A glutamate on one loop of the target stood out at this site, ringed by polar and aromatic side chains from the starting binder. Beside it lay more acidic residues and a hydrophobic patch. The target was the autoproteolytic subunit of bacterial DNA polymerase V, an error-prone enzyme that copies past DNA damage, and the binder was a three-helix miniprotein of 72 residues. All structures and binding outcomes here were predicted from models of the two proteins together, and none was measured.

Target sequence: MNPVCNLITDEERKIISNLKNNSKLNFDKAIAHEFLERKGKYLEIIEDDVDLNEMLVKKPEYSFLIKVKGDSMINCGIDNADTLLVDCSLEPKHGDIVVASINGKILVKKLNFSYRETMLLSENEDYMPIKVGSGDKFDIWGVAIMVIKDRTL

Starting binder: MKTREELRAELLSIREQAMELEADNPDDPPYREVFLRESDRWHRDMSPEELEKRIAKARAKLERIKREKAAQ

Predicted structure:
């Protein structure tokens, strides 16, 4: 059940104000900790200092962002207009979600290694598997490691 | 009244027809193995009511594919 807006205490207002006033997320840890113990036992505040770039992007020199267009991966939580964080330093393996090009088309697919064959699978039953044949120009650009959803859009 | 197994077989048959029209090499045995594995993964836990909805959707998709091929 969503709380009503008049459940915000003065301590909770102070937490919200601290978020708005900082260029980094900088919680009053004592106030935030007490709030979650009283209101949300299924939630946890990250209590250390937060640098969002450091938290979200472990290897920036090997990472890039790509915007998803289409719905072929919708059943693994990747929707149209989502942003993927892609790491090009990772060795792709069976079952990974990859950004790849095949014959000039750039795709986001699940990698399937069968014996002697590579296939690109969708997480949407409306899309057929794509076989990567010996004559195809196929390159894996990187492994998708994070999906970033902007709920305000 | 169709059983759950009959509905799964019907849905698979419709999906195979669409695969034959869309896939580049539908007769390749590893391709068919992956196609069947993925179809089973999607459908094995669906109720008969869910399977009937998927059958209707799959038939509509198949008819769209046939119309697009005929217009080429």
């Amino acid at each position: 059940m969503n709380p009503v807006c008049n459940l915000i205490t003065d301590e909770e207002r102070k937490i919200i104000s601290n978020l708005k006033n900082n260029s980094k997320l900088n919680f009053d840890k004592a106030i935030a900790h007490e709030f979650l113990e009283r209101k949300g036992k299924y939630l946890e505040i990250i209590e250390d200092d937060v640098d969002l770039n450091e938290m979200l992007v472990k290897k920036p020199e090997y990472s890039f962002l790509i915007k998803v267009k289409g719905d072929s991966m919708i059943n693994c939580g990747i929707d149209n207009a989502d942003t993927l964080l892609v790491d090009c330093s990772l060795e792709p393996k069976h079952g990974d979600i990859v950004v790849a090009s095949i014959n000039g088309k750039i795709l986001v697919k699940k990698l399937n290694f069968s014996y002697r064959e590579t296939m690109l699978l969708s997480e949407n039953e409306d899309y057929m598997p794509i076989k990567v044949g010996s004559g195809d120009k196929f390159d894996i650009w990187g492994v998708a490691i994070m999906v970033i959803k902007d709920r305000t859009l | 009244m169709k059983t759950r197994e009959e509905l799964r077989a019907e849905l698979l048959s419709i999906r195979e027809q669409a695969m034959e029209l869309e896939a580049d090499n539908p007769d390749d045995p590893p391709y068919r193995e992956v196609f069947l594995r993925e179809s089973d993964r999607w459908h094995r836990d669906m109720s008969p009511e869910e399977l009937e909805k998927r059958i209707a959707k799959a038939r509509a998709k198949l008819e769209r594919i046939k119309r697009e091929k005929a217009a080429q």

The glutamate was the target's E125, met by binder residues R15, W42, H43 and R54. The binder's second helix also covered the target's M119, L121, M128 and P129. This design served as the first lead, and each mutant was made from the current lead and compared with it.

## Mutant 1: R54→H

R54→H left predicted binding about the same. In the binder's third helix, R54 had rested against the target's E125 and formed a salt bridge with it. Histidine kept the packing and offered a hydrogen bond instead, which suggested that a full positive charge was dispensable here. The mutation was not kept.

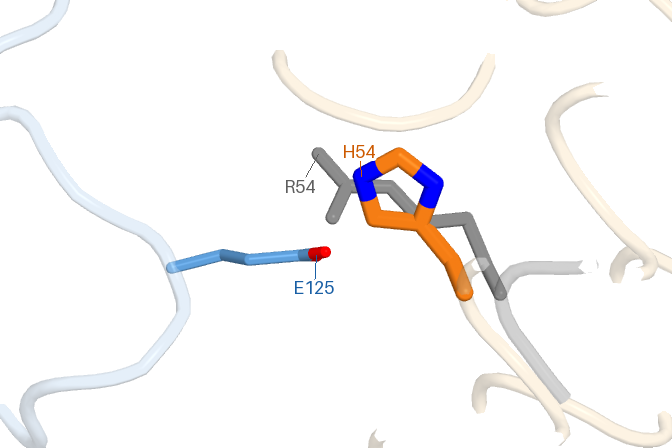
R54→H beside the target's E125, with the old side chain in gray, the new one in orange and target residues in blue. The close-ups each come from a single predicted structure, whose polar contacts are dashed; only those that persist from model to model count as bonds in the text.

## Mutant 2: R15→M, A18→G, K57→D

With R15→M, A18→G and K57→D, predicted binding was weaker, and the model could not place the binder reliably. In the first helix, R15 had hydrogen-bonded to the backbone of the target's E125, while A18 had grazed the target's M128. In the third, K57 had formed a salt bridge with the target's D126, which an aspartate would tend to repel. Glycine also favors helices less than alanine does, so any of the three could have contributed. The lead was unchanged.

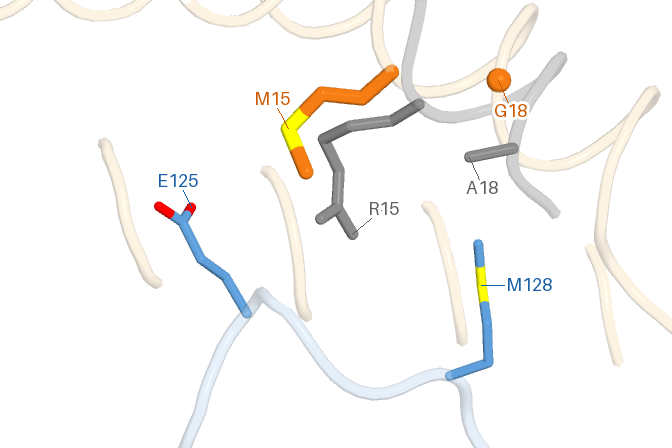
R15→M and A18→G with the target's E125 and M128.

## Mutant 3: D28→Y, R54→K, K61→Y

The combination of D28→Y, R54→K and K61→Y had a large negative predicted effect. D28, in a binder loop, had paired with the target's K131, although it also lay near the like-charged E117. The binder's K61 had hydrogen-bonded to the backbone of the target's D126, and R54 had engaged E125. Two charged side chains thus became bulky aromatics, but no dependable complex emerged to show which change mattered. The mutant was dropped.

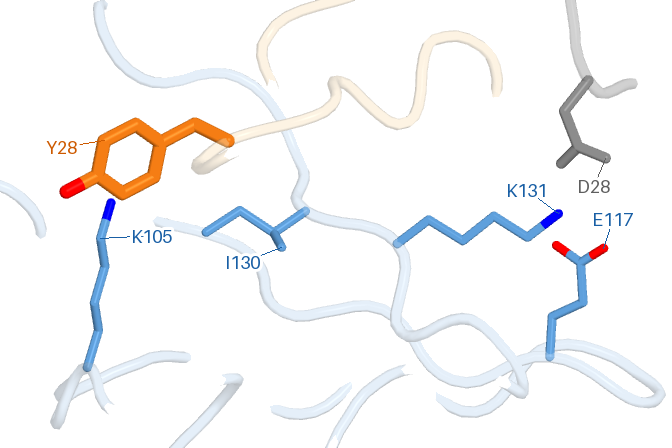
D28→Y laid onto the earlier design's pose, near the target's E117 and K131.

## Mutant 4: R15→Y, E22→G, V34→I

R15→Y, E22→G and V34→I made predicted binding much weaker and left the binding mode uncertain. Besides removing the arginine that reached the target's E125 backbone, they put glycine at a binder position that had only brushed the target's M128. They also enlarged V34, which sat in the second helix against the target's M119 and L121. Crowding there was possible but could not be separated from the other changes. None was retained.

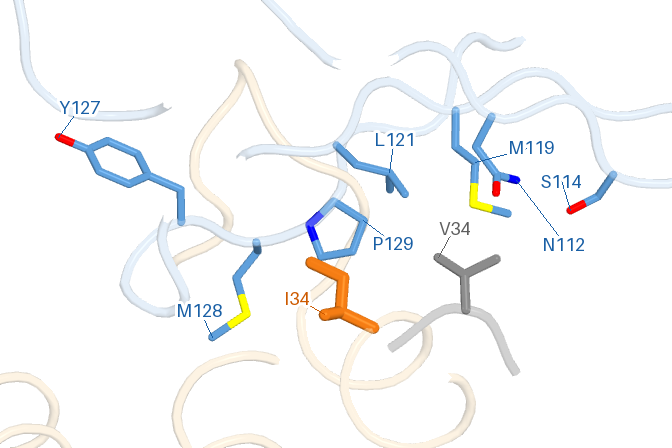
V34→I laid onto the earlier design's pose, with the target's M119, L121 and P129.

## Mutant 5: R15→M

R15→M alone weakened predicted binding, again without a trustworthy placement of the binder. Methionine is long and flexible like arginine, but it cannot donate a side-chain hydrogen bond to the backbone of the target's E125, and it brings no positive charge to this acidic loop. Those losses probably mattered, and this mutation may have been enough to explain mutant 2. R15 stayed.

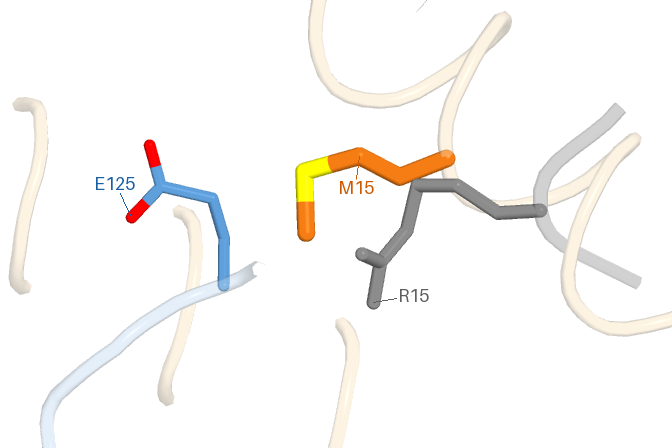
R15→M beside the target's E125.

## Mutant 6: D28→T, R37→L, E38→R

Together, D28→T, R37→L and E38→R had a negative predicted effect. Threonine could not reproduce the salt bridge from binder position 28 to the target's K131, nor could leucine make R37's hydrogen bond to the target's N112. The third mutation reversed the charge of a second-helix residue that had lain against the target's L121. The modeled complex was too uncertain to apportion the loss, and the starting design remained the lead.

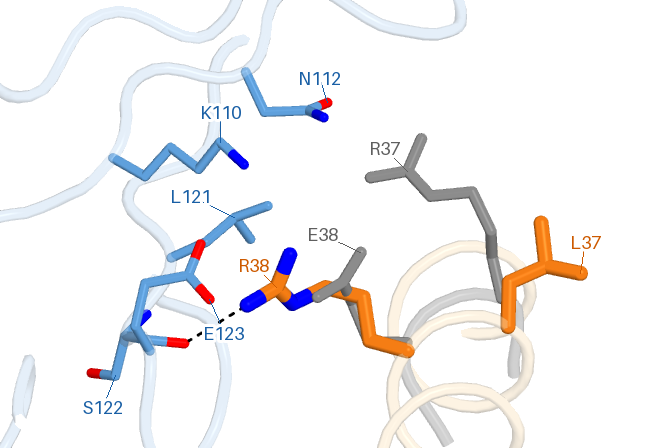
E38→R and R37→L with the target's K110, N112, L121 and E123.

## Mutant 7: R37→D

Predicted binding was stronger with R37→D. The arginine in the second helix had hydrogen-bonded to N112 on a target strand, whereas the shorter aspartate bonded to Y115 on a target loop. A carboxylate is a good acceptor for a tyrosine hydroxyl. The binder's V34 also gained packing against Y115, and its D28 no longer lay close to the target's E117. A small adjustment in fit may therefore have added hydrophobic contact while easing repulsion. This mutant became the current lead.

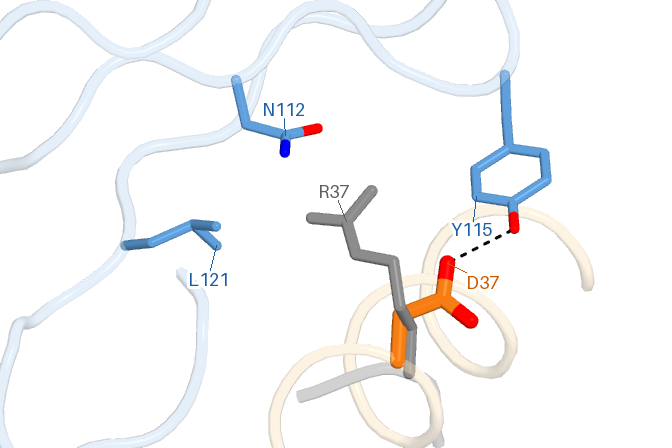
R37→D with the target's N112, Y115 and L121.

## Mutant 8: E33→F

E33→F gave weaker predicted binding. In the current lead, E33 of the second helix lay against the target's Y115, so an aromatic ring might have seemed a natural partner. Instead, the binder adopted a different pose, in which F33 rested on the target's K67. The large hydrophobic ring apparently did not favor the original arrangement, and it was not kept.

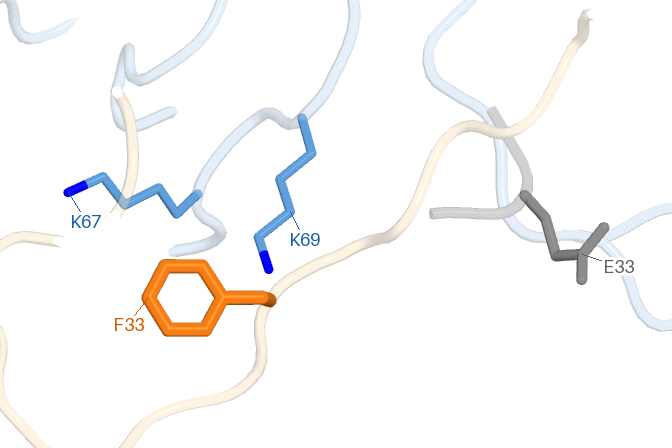
E33→F near the target's K67 and K69, with the old binder laid onto the new pose.

## Mutant 9: R15→H, E33→D, E38→V

For R15→H, E33→D and E38→V, the predicted effect was strongly negative, and no reliable binding mode was found. All three shortened a binder side chain that had touched the target: R15 at the E125 backbone, E33 at Y115 and E38 at L121. Losing R15 fitted the earlier results, but the other two mutations could also have contributed. The current lead stood.

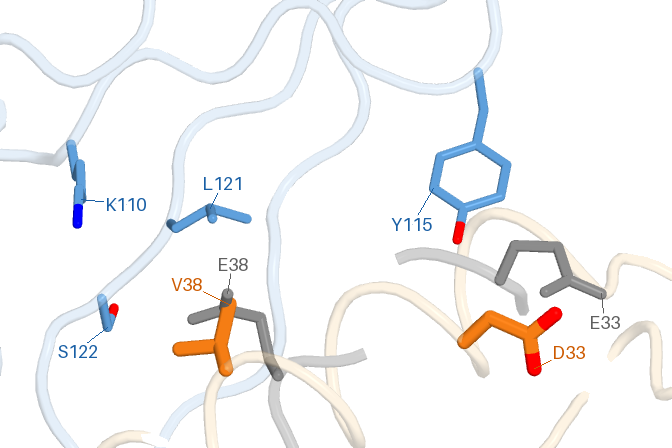
E38→V and E33→D with the target's Y115 and L121.

## Mutant 10: E33→Q

The predicted effect of E33→Q was positive. Glutamine lay against the target's Y115 just as glutamate had, so the contacts did not explain the gain. A neutral side chain of the same shape may have been easier to shield from water beside the ring. Neutrality alone was evidently insufficient, given the phenylalanine result. Q33 joined D37 in the current lead.

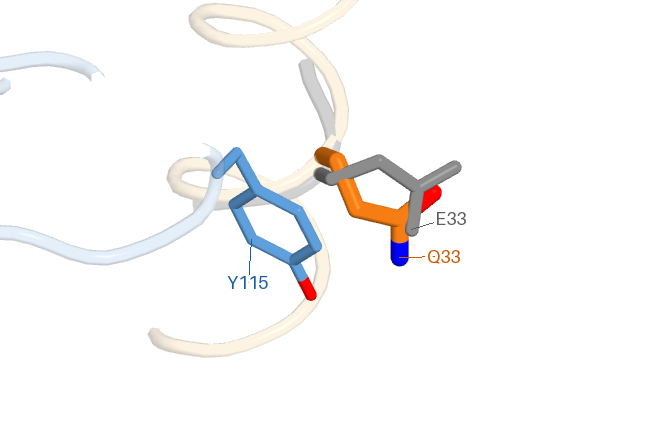
E33→Q beside the target's Y115.

## Mutant 11: Y31→F, F35→L, R54→K

Y31→F, F35→L and R54→K produced far weaker predicted binding, with the binder's position unresolved. In the second helix, Y31 had covered the target's M119 and P129 and hydrogen-bonded to the P129 backbone, while F35 had pressed against the target's M128. The mutations removed a hydroxyl from one and a ring from the other, and altered a partner of the target's E125. Each looked conservative, yet the set was poorly tolerated and was discarded.

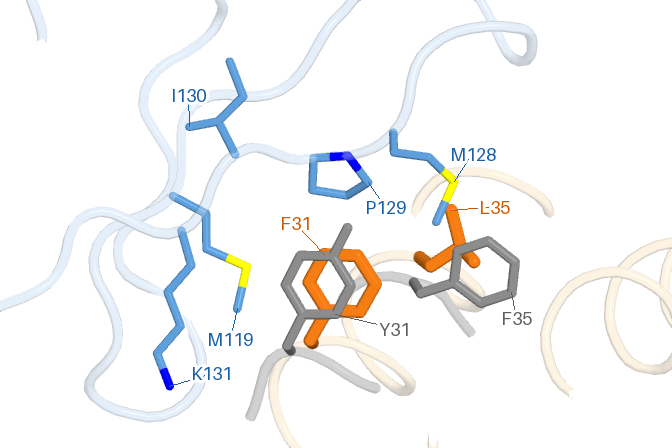
Y31→F and F35→L with the target's M119, M128 and P129.

## Mutant 12: A18→I, Y31→L, V34→I

With A18→I, Y31→L and V34→I, predicted binding was much weaker. The binder's A18 had scarcely reached the target's M128, Y31 had engaged M119 and P129, and V34 had nestled among Y115, M119, L121 and P129. All the replacements were hydrophobic, yet the model found no convincing complex. Shape, or the lost tyrosine hydroxyl, probably counted for more than hydrophobicity alone, although no mutation was isolated. The lead did not change.

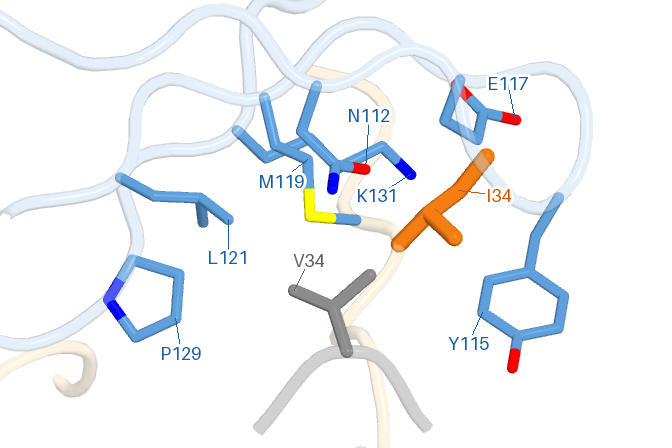
V34→I laid onto the earlier design's pose, with the target's Y115, M119, L121 and P129.

## Mutant 13: R8→K, A18→I, W42→F

R8→K, A18→I and W42→F strengthened predicted binding. Position 8 in the first helix made no consistent contact with the target before or after. I18 now packed against the target's M128, which alanine had hardly reached. In the second helix, F42 kept tryptophan's contacts with the target's E123, N124 and E125 but gave up the one with N75.

Better coverage of M128 was a plausible source of the gain, though the smaller ring or the lysine could also have helped. The result did suggest that I18 had not been the main problem in mutant 12. All three mutations entered the current lead.

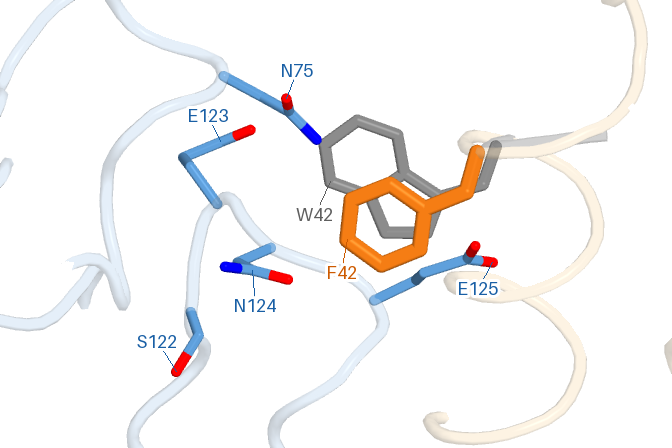
W42→F with the target's N75, E123, N124 and E125.

## Mutant 14: E38→R

On its own, E38→R made predicted binding much weaker. Arginine preserved the packing on the target's L121 and added a hydrogen bond to the backbone of its S122, while the binder's F42 gained contact with the target's N75. These contacts did not account for the loss. One possibility was an excess of positive charge, since R38 lay one helical turn from the binder's R41, itself close to the target's K110. E38 was retained.

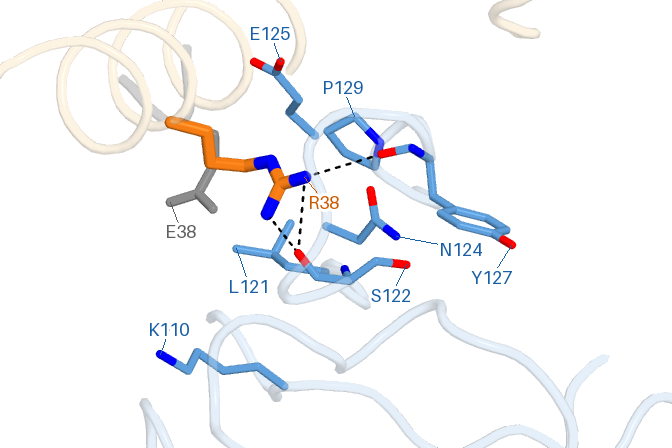
E38→R with the target's K110, L121 and S122.

## Mutant 15: R41→Y

R41→Y had a large negative predicted effect. Despite its proximity to the target's K110, the arginine had formed a salt bridge with the target's E123. With tyrosine, the binder took up another pose, in which Y41 lay against the target's I130 and made a backbone-to-backbone hydrogen bond with its M128. The salt bridge had probably helped to position the second helix, and the current lead kept R41.

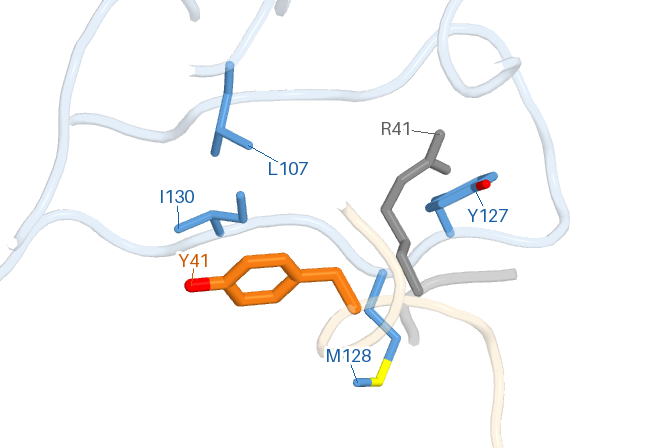
R41→Y near the target's M128 and I130, with the old binder laid onto the new pose.

## Mutant 16: E38→R, R41→Y, R54→K

Combining E38→R, R41→Y and R54→K left predicted binding essentially unchanged, although the first two had each been very unfavorable alone. R38 now formed the salt bridge with the target's E123 and lay near its K110, while also packing on L121 and bonding to the S122 backbone. Y41 rested on E123 and hydrogen-bonded to it. K54 preserved both the packing and the salt bridge at the target's E125, while the binder's V34 lost contact with L121.

The arginine's role seemed to have moved by one helical turn. This suggested that the region suited one arginine better than two or none, though a contribution from K54 could not be excluded. With no gain, the current lead stayed.

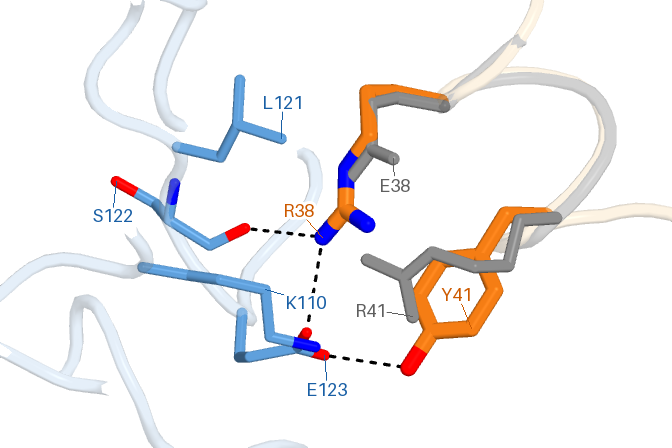
E38→R and R41→Y with the target's K110, L121, S122 and E123.

## Mutant 17: E38→D

Predicted binding was far weaker with E38→D, and the binder could no longer be docked with confidence. Aspartate kept the charge but lacked one methylene group. It may have been too short to cover the target's L121 as both glutamate and arginine had, and it is also less favorable within a helix. The mutation was not adopted.

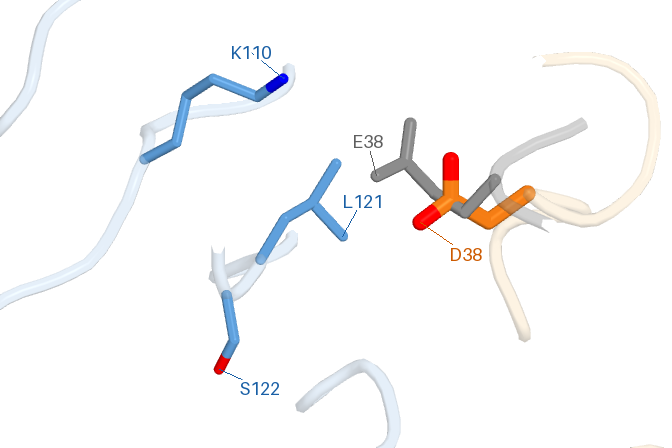
E38→D laid onto the earlier design's pose, with the target's K110, L121 and S122.

## The resulting design

The best design was mutant 13, which carried R8→K, A18→I, E33→Q, R37→D and W42→F. Its predicted binding was much stronger than that of the starting binder, and its interface was modeled with confidence.

Final binder: MKTREELKAELLSIREQIMELEADNPDDPPYRQVFLDESDRFHRDMSPEELEKRIAKARAKLERIKREKAAQ

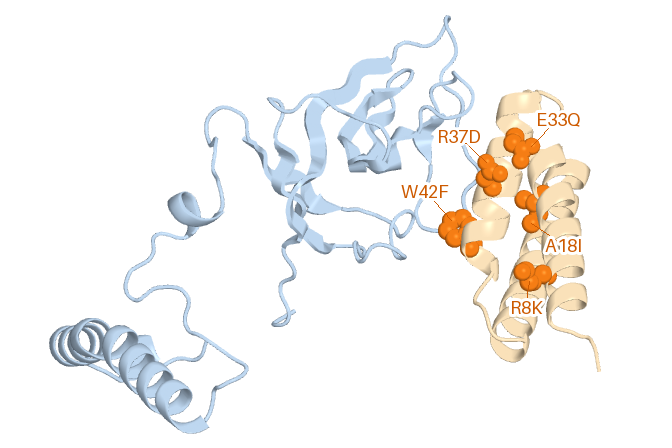
The final complex, with the target in pale blue, the binder in pale orange and the side chains that differ from the start as orange spheres.

At the target's acidic loop, the predictions favored positive charges and hydrogen-bond donors. The binder's R15 ended with both a backbone hydrogen bond and a salt bridge to E125, and every mutant that replaced it had weaker predicted binding. H43 and R54 also engaged E125, with position 54 tolerating histidine, while K57 and K61 met D126 and F42 lay across E123 to E125. The target's E123 appeared to need a single arginine partner, best left at binder position 41 with glutamate at 38.

Over the target's hydrophobic patch, the favored arrangement placed the binder's I18, M19 and F35 against M128, Y31 against M119 and P129, and V34 among Y115, M119, L121 and P129. Support for these individual choices came from modeled contacts and combined mutations, so it was less direct. Beside the target's Y115, single mutations favored a neutral glutamine at binder position 33 and a hydrogen-bond-accepting aspartate at 37. At the edge, the binder's D28 kept its salt bridge to the target's K131.

The predictions argued against removing R15, placing phenylalanine at 33, shortening E38 to aspartate, or introducing either R38 or Y41 without the other. Overall, they favored a binder with closely fitted hydrophobic side chains over the patch and carefully positioned charges around it.